# A Helical Minibinder on the Surface of MprA

The surface that this minibinder covers on the response regulator MprA is built from helices, neighboring strands and loops, and it mixes charged side chains with nonpolar ones. The binder has 70 residues and two helices.

Target sequence: MPDDDVLAFADLRMDLATREVTRGARRVELTRTEFTLLEMFLAHPRQVLTREQILKAVWGFDFEPSSNSLDVYVMYLRRKTEAGGEPRLVHTVRGVGYALRAGGEG

Starting binder sequence: SLEKLKKNLELQFKFFLASVKQVLKSTKGKSPEEKKKHIKVHLERAKERIENVLDNFVAEEKKEEKKENQ

Predicted complex (target, then binder):
Amino acid sequence: MPDDDVLAFADLRMDLATREVTRGARRVELTRTEFTLLEMFLAHPRQVLTREQILKAVWGFDFEPSSNSLDVYVMYLRRKTEAGGEPRLVHTVRGVGYALRAGGEG
Amino acid sequence: SLEKLKKNLELQFKFFLASVKQVLKSTKGKSPEEKKKHIKVHLERAKERIENVLDNFVAEEKKEEKKENQ
Repeated sequence: MPDDDVLAFADLRMDLATREVTRGARRVELTRTEFTLLEMFLAHPRQVLTREQILKAVWGFDFEPSSNSLDVYVMYLRRKTEAGGEPRLVHTVRGVGYALRAGGEG
Repeated sequence: SLEKLKKNLELQFKFFLASVKQVLKSTKGKSPEEKKKHIKVHLERAKERIENVLDNFVAEEKKEEKKENQ
């Protein structure tokens, strides 16, 4: 039952028990906040999450729509999960928020 | 504010309970000890998220105190 405590999407995997995160075979080192943000995306694969939803779930903030912090953390996640040249998984949905999508999903 | 803190904490408990429901589904037929082991993994994640909510609440309250004193 390896999937009970593992979140996965495409070649991205997060082990909730060990906190190990991998993109394919490559280990990805995340801060606590980055881990929580990625956990949110992996719990809702392919779903468009609004900025409000993410801010509440990850940071417990009230509805602050101007979170440059969210955009910066998404940038960090992209850099870390794409550091081996891998395709984009965390996609911007303009005017709405972000979604975890594999390439070719439109 | 305290009402916002309550709402944010309630959200984290809802996430935890949803994760427990999923664990119970995926561990159907396993021993209670094994179910508990997996539930504890999700409990530790919930603890970290709740700690973040509390830390952010304290930080926001201190910012509000500074603004009032200026």

All structures and effects on binding described here are computed by a predictive model, not measured. Each variant is made from the incumbent, the best design so far, and compared with it. The first incumbent is the starting binder, which the model cannot place reliably on the target.

## V41->I + N56->M

The variant V41->I + N56->M has lower predicted affinity than the incumbent. Both substitutions add nonpolar bulk to the binder's second helix. Neither design has a dependable pose, so contacts cannot explain the loss.

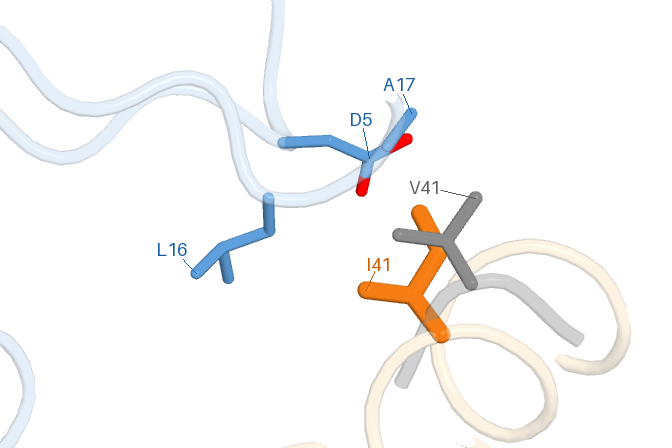
Binder V41->I near target D5, L16 and A17, with the old side chain gray, the new one orange and the target residues blue. Here and below, any dashes link polar atoms that lie close in one sampled model; the description keeps to bonds found in a majority of the models.

## R45->N

On the binder's second helix, R45->N weakens predicted binding. A long, positive side chain becomes a short, neutral amide, but the binder's position is uncertain both before and after.

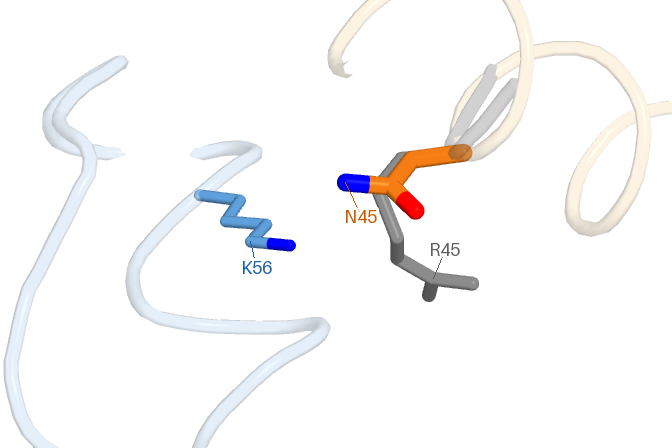
Binder R45->N with target K56, the old binder laid onto the new pose.

## N56->E

For modelled engagement of the target, N56->E is a loss. It adds a negative charge to the second helix, and again there is no settled interface from which to read a cause.

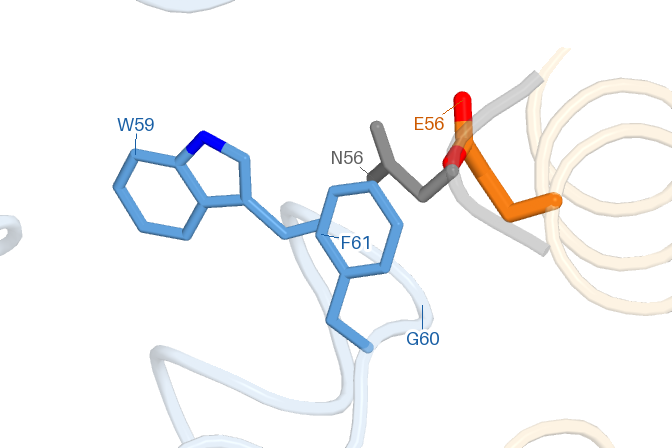
Binder N56->E with target W59, G60 and F61.

## Q12->W

When Q12->W is modelled, the complex is destabilized. A large aromatic ring replaces an amide on the first helix without resolving where the binder sits. The starting design remains the incumbent.

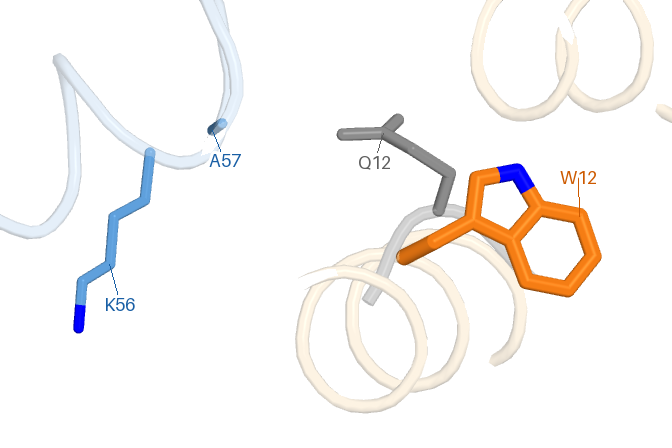
Binder Q12->W with target K56 and A57.

## N52->Y

With N52->Y present, the binder's hold is expected to tighten. A defined pose now emerges, in which Y52 on the second helix lies against target R32 and W59. A tyrosine ring offers arginine and tryptophan a broad face that asparagine lacks, which plausibly anchors the helix. This variant becomes the incumbent.

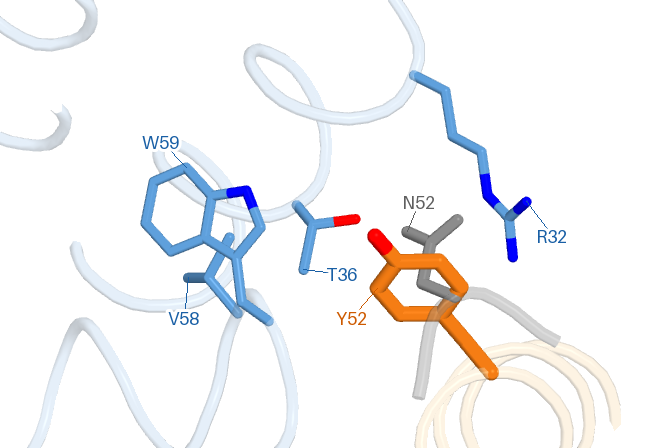
Binder N52->Y with target R32, T36, V58 and W59.

## Y52->W

The outcome of Y52->W is a large loss of predicted binding. The pose that brings the tyrosine against target R32 and W59 is no longer reliable. Aromatic character alone appears insufficient: the larger indole may fit poorly, or the hydroxyl may matter. Y52 stays.

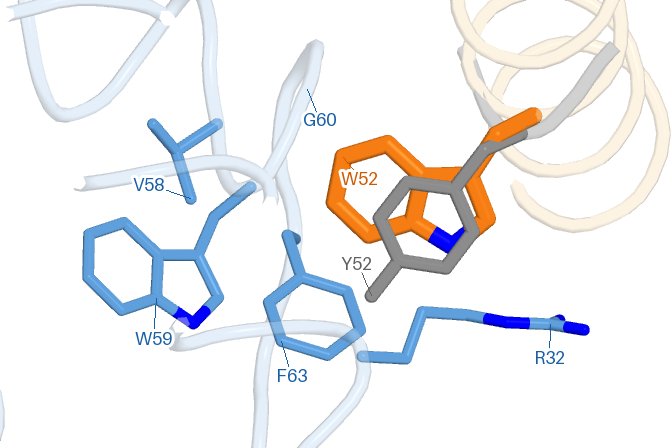
Binder Y52->W with target R32, V58, W59, G60 and F63.

## S19->M

Predicted affinity is far lower for S19->M than for the incumbent. The serine, on the first helix, only grazes target L7, L16 and A43, yet with methionine the binder has no clear placement. Light contact need not mean spare room, and the longer side chain may crowd the interface.

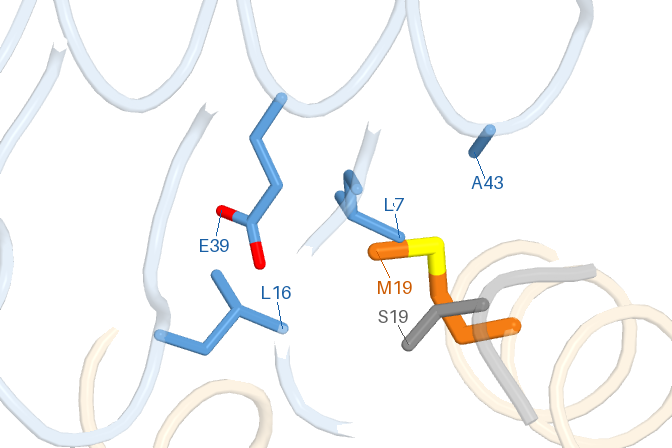
Binder S19->M with target L7, L16, E39 and A43.

## R45->Y

In the binder's second helix, R45->Y greatly weakens modelled binding. Although close to the like charge of target R19, the arginine rests on F35 and E39, hydrogen-bonds to T36 and forms a salt bridge with E39. Tyrosine leaves the pose undefined. Like asparagine earlier, it lacks the positive charge that probably suits this site.

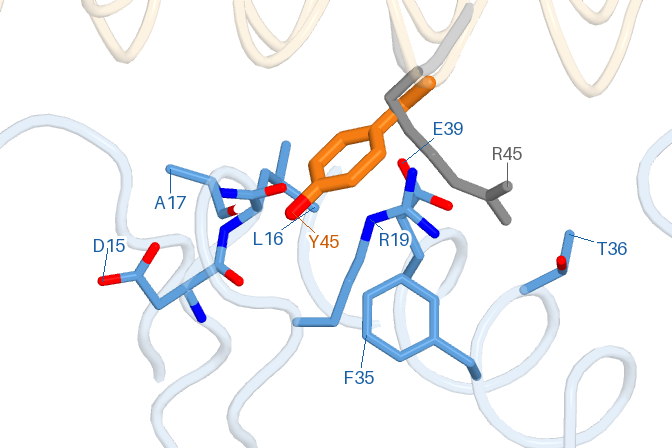
Binder R45->Y, the variant laid onto the earlier design's pose, with target residues including R19, F35, T36 and E39.

## N8->Y + V41->M

The result of N8->Y + V41->M for predicted engagement is a severe loss. In the incumbent, N8 on the first helix touches target G60 and hydrogen-bonds to its backbone, while binder V41 sits against target D5, L16 and A17. The variant cannot be positioned reliably. Both replacements are larger, and either could disturb the fit.

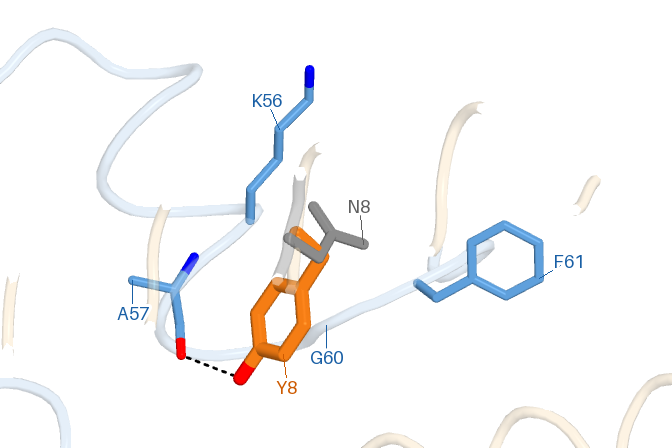
Binder N8->Y with target K56, A57, G60 and F61.

## L11->K + H42->L

Modelling L11->K + H42->L strongly destabilizes the complex. Beforehand, L11 on the first helix lies along target K56, and H42 on the second meets target L7 and L16; afterward, no pose is dependable. The new lysine may repel K56, or leucine may be a poor match for the space of a flat histidine ring. The effects cannot be separated.

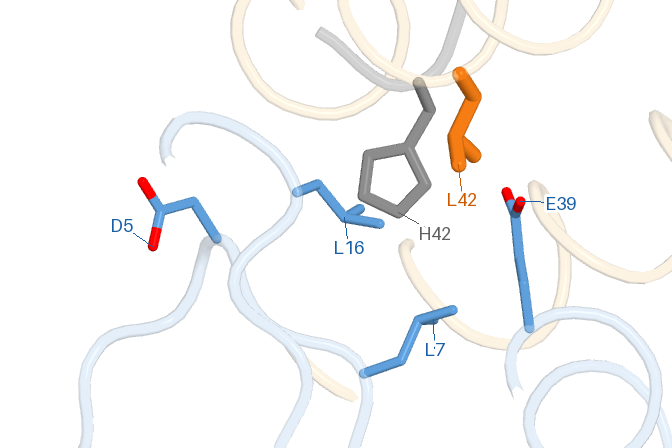
Binder H42->L with target D5, L7, L16 and E39.

## N56->Q

With N56->Q in place, the predicted hold tightens. The asparagine hydrogen-bonds to the backbone of target W59 and touches F61. Glutamine keeps these interactions, adds hydrogen bonds to the F61 backbone and to D62, and also lies against G60. Its extra methylene seems to carry the amide farther along this target loop. Methionine and glutamate, tried before Y52 was present, lack that amide's hydrogen-bond donor.

The surroundings adjust too. Binder K4, N8 and F57 gain contact with target F61, while K4 leaves target D62, N8 loses its bond to the G60 backbone, and Y52 parts from W59. Q56 is carried forward with Y52.

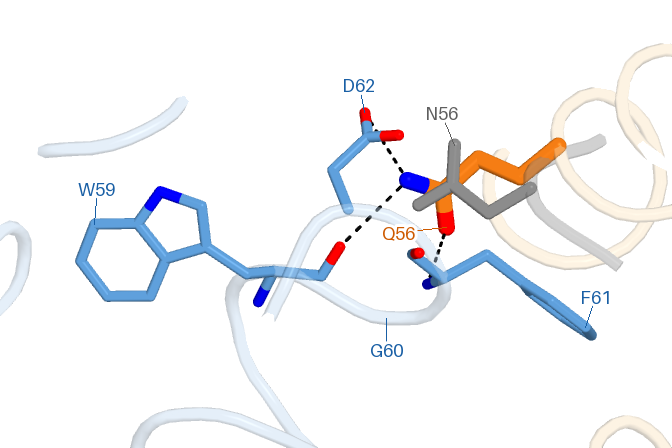
Binder N56->Q with target W59, G60, F61 and D62.

## F15->N + H38->M

F15->N + H38->M brings a large loss of computed binding. In the incumbent, F15 on the first helix covers target E39, M40 and A43. H38, on the second, meets target D4 and D5 and hydrogen-bonds to D5. The variant has no settled pose. Trading a broad nonpolar ring for a small amide is a plausible cause, although H38->M may contribute.

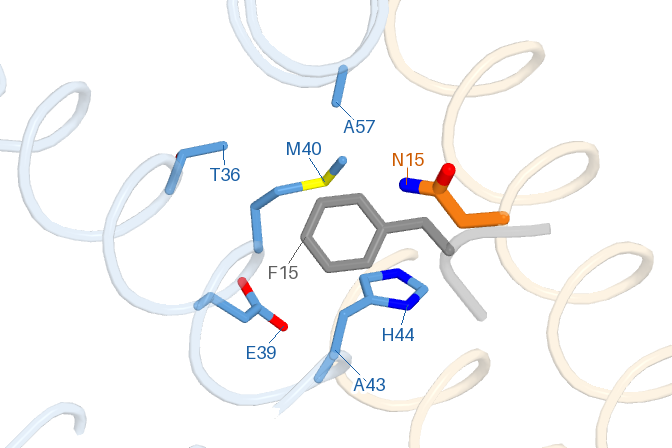
Binder F15->N with target residues including E39, M40 and A43.

## K7->E + N8->M

The variant K7->E + N8->M has higher predicted affinity than the incumbent. On the first helix, K7 has no persistent partner, whereas E7 forms a salt bridge with target K56. Binder M8 retains the asparagine's contact with target F61 and extends to K56 and G60. Complementary charge and flexible nonpolar packing may both help, but neither is tested alone. Both substitutions pass into the new incumbent.

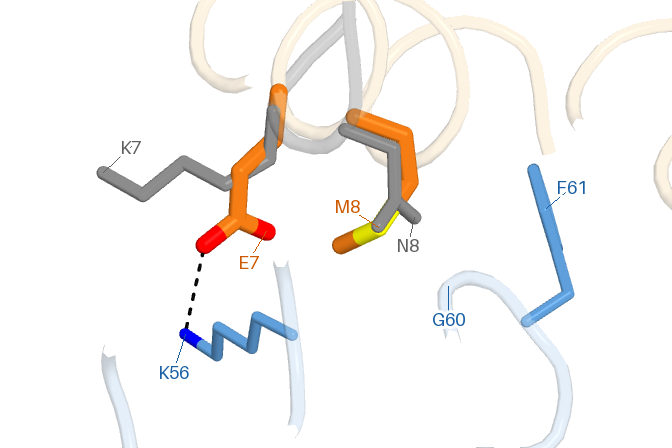
Binder K7->E + N8->M with target K56, G60 and F61.

## M8->I + R45->I

With a substitution in each helix, M8->I + R45->I sharply weakens predicted binding. The pose becomes uncertain, where previously M8 spans target K56, G60 and F61, and R45 lies on target L16 and F35 while bonding to T36 and E39. Branched isoleucine has less reach than either and no polar group. The loss agrees with the other replacements of R45, though position 8 may share the blame.

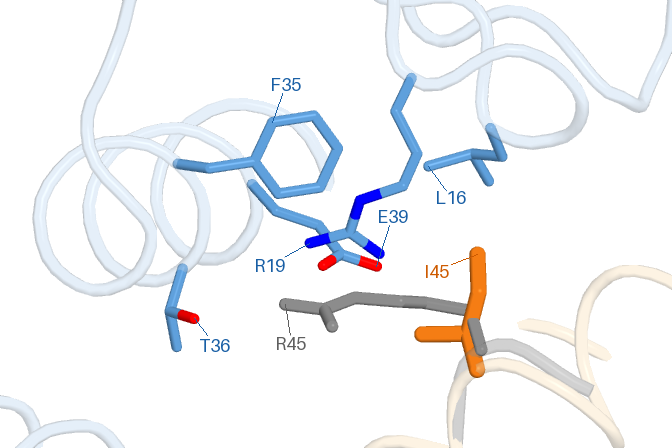
Binder R45->I with target L16, R19, F35, T36 and E39.

## K30->R + F57->N

Modelled engagement declines with K30->R + F57->N. In the binder's loop, arginine preserves the lysine's salt bridge with target D4, and on the second helix N57 still touches target F61. Elsewhere, binder M8 loses target K56 and G60, binder V53 moves from F61 to G60, and binder R49 gains packing against T36 and E39. Losing the aromatic ring may loosen the cluster around F61, but this pair does not isolate the cause.

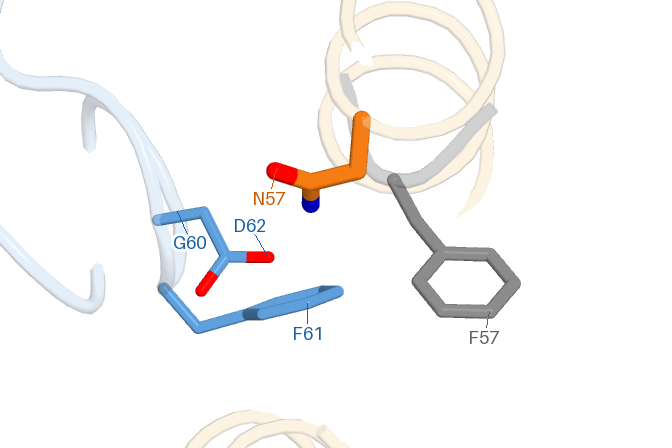
Binder F57->N with target G60, F61 and D62, the old binder laid onto the new pose.

## E48->I

When E48->I is modelled, the complex is greatly destabilized. The glutamate on the second helix forms a salt bridge with target R19, and isoleucine finds no lasting contact. Because R19 also lies near binder R45, the acid may serve a further purpose by easing the repulsion between the arginines.

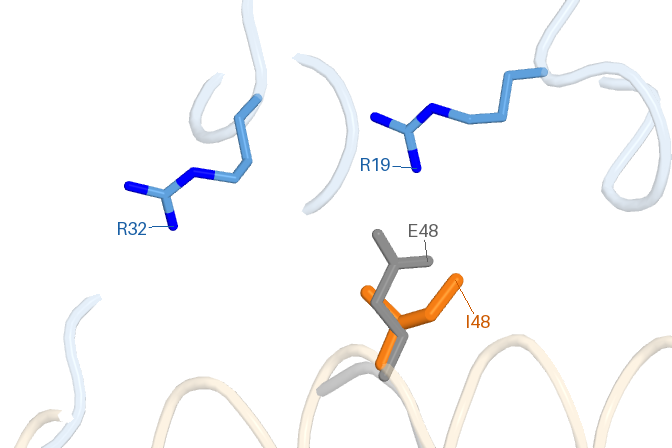
Binder E48->I with target R19 and R32.

## L5->R + E60->D

Given L5->R + E60->D, the binder's hold is expected to loosen greatly. L5 on the first helix and E60 on the second both touch target F61, and neither replacement keeps a steady contact. Binder K4 and V53 also lose F61, and Q56 loses its bond to the backbone of target W59. Any relief of the repulsion between E60 and target D62 seems outweighed by lost packing, for which either substitution could be responsible.

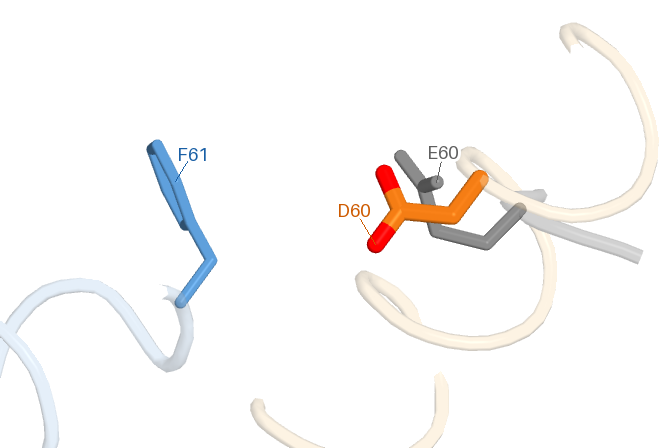
Binder E60->D with target F61.

## S26->M + H38->L

The outcome of S26->M + H38->L is no real change in predicted binding. S26 on the first helix only brushes target D3 and D4, while methionine reaches A8. Binder L38 rests on target D5 but gives up the histidine's hydrogen bond there and its contact with D4. Gains and losses may cancel, or both positions may be tolerant. The incumbent is retained.

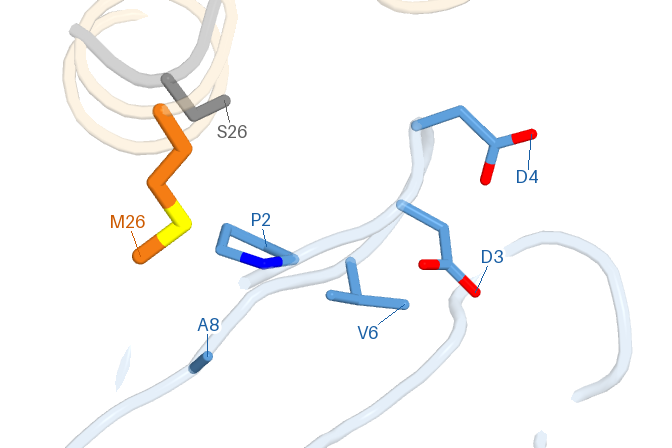
Binder S26->M with target P2, D3, D4, V6 and A8.

## F15->M

The variant F15->M has far lower predicted affinity than the incumbent. Methionine keeps the ring's contacts with target E39 and M40 but not A43. Binder Q22 also withdraws from target L7, A43 and P45, bonding instead to the L42 backbone. New contact between binder L11 and target A57, and a hydrogen bond from binder S26 to target D4, do not compensate. Together with the asparagine variant, this suggests that the site favors the shape of the phenyl ring as well as its nonpolar character.

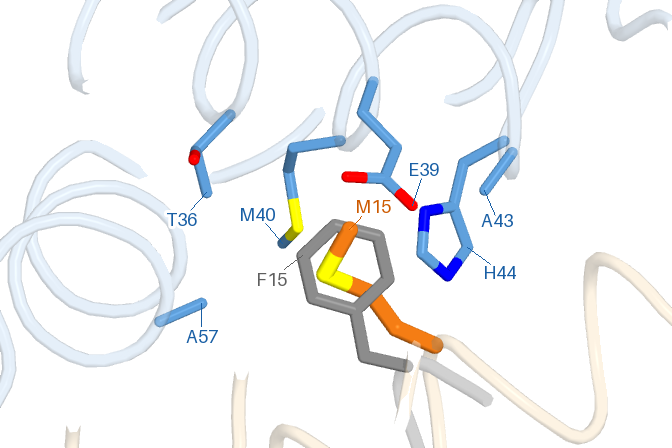
Binder F15->M with target T36, E39, M40, A43, H44 and A57.

## The resulting design

The best design overall carries K7->E + N8->M + N52->Y + N56->Q. Its predicted binding is far better than that of the start, and its modelled interface is well defined.

Final binder sequence: SLEKLKEMLELQFKFFLASVKQVLKSTKGKSPEEKKKHIKVHLERAKERIEYVLDQFVAEEKKEEKKENQ

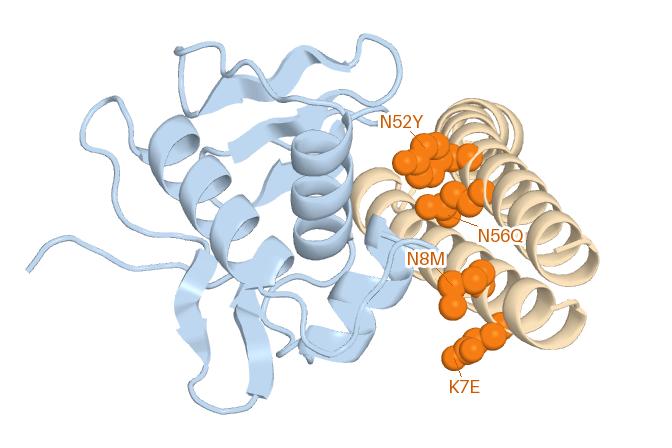
The whole final complex, with the target pale blue, the binder pale orange and the side chains that differ from the start as orange spheres.

## What MprA wants from a binder

Along the target's helical surface, the predictions favor particular rings: phenylalanine at binder position 15, over target E39, M40 and A43, and tyrosine at 52, against target R32. They also favor matched charges, with binder R45 engaging target T36 and E39, and binder E48 pairing with target R19.

At the target loop from G60 to D62, they favor glutamine at binder position 56, whose amide reaches the backbone, and close packing around F61 by binder residues including L5, M8, V53, F57 and E60. An acid at position 7, facing target K56, is favored together with M8. Apart from Q56, the evidence in this region comes mainly from paired substitutions.

The predictions argue against removing the charge at binder position 45 or 48, replacing the ring at 15, enlarging Y52 to tryptophan or enlarging S19 to methionine. Positions 26 and 38 accept nonpolar replacements together, but without gain. Added hydrophobic bulk is no general remedy on this surface, where the model prefers side chains matched to their partners in length, shape and charge.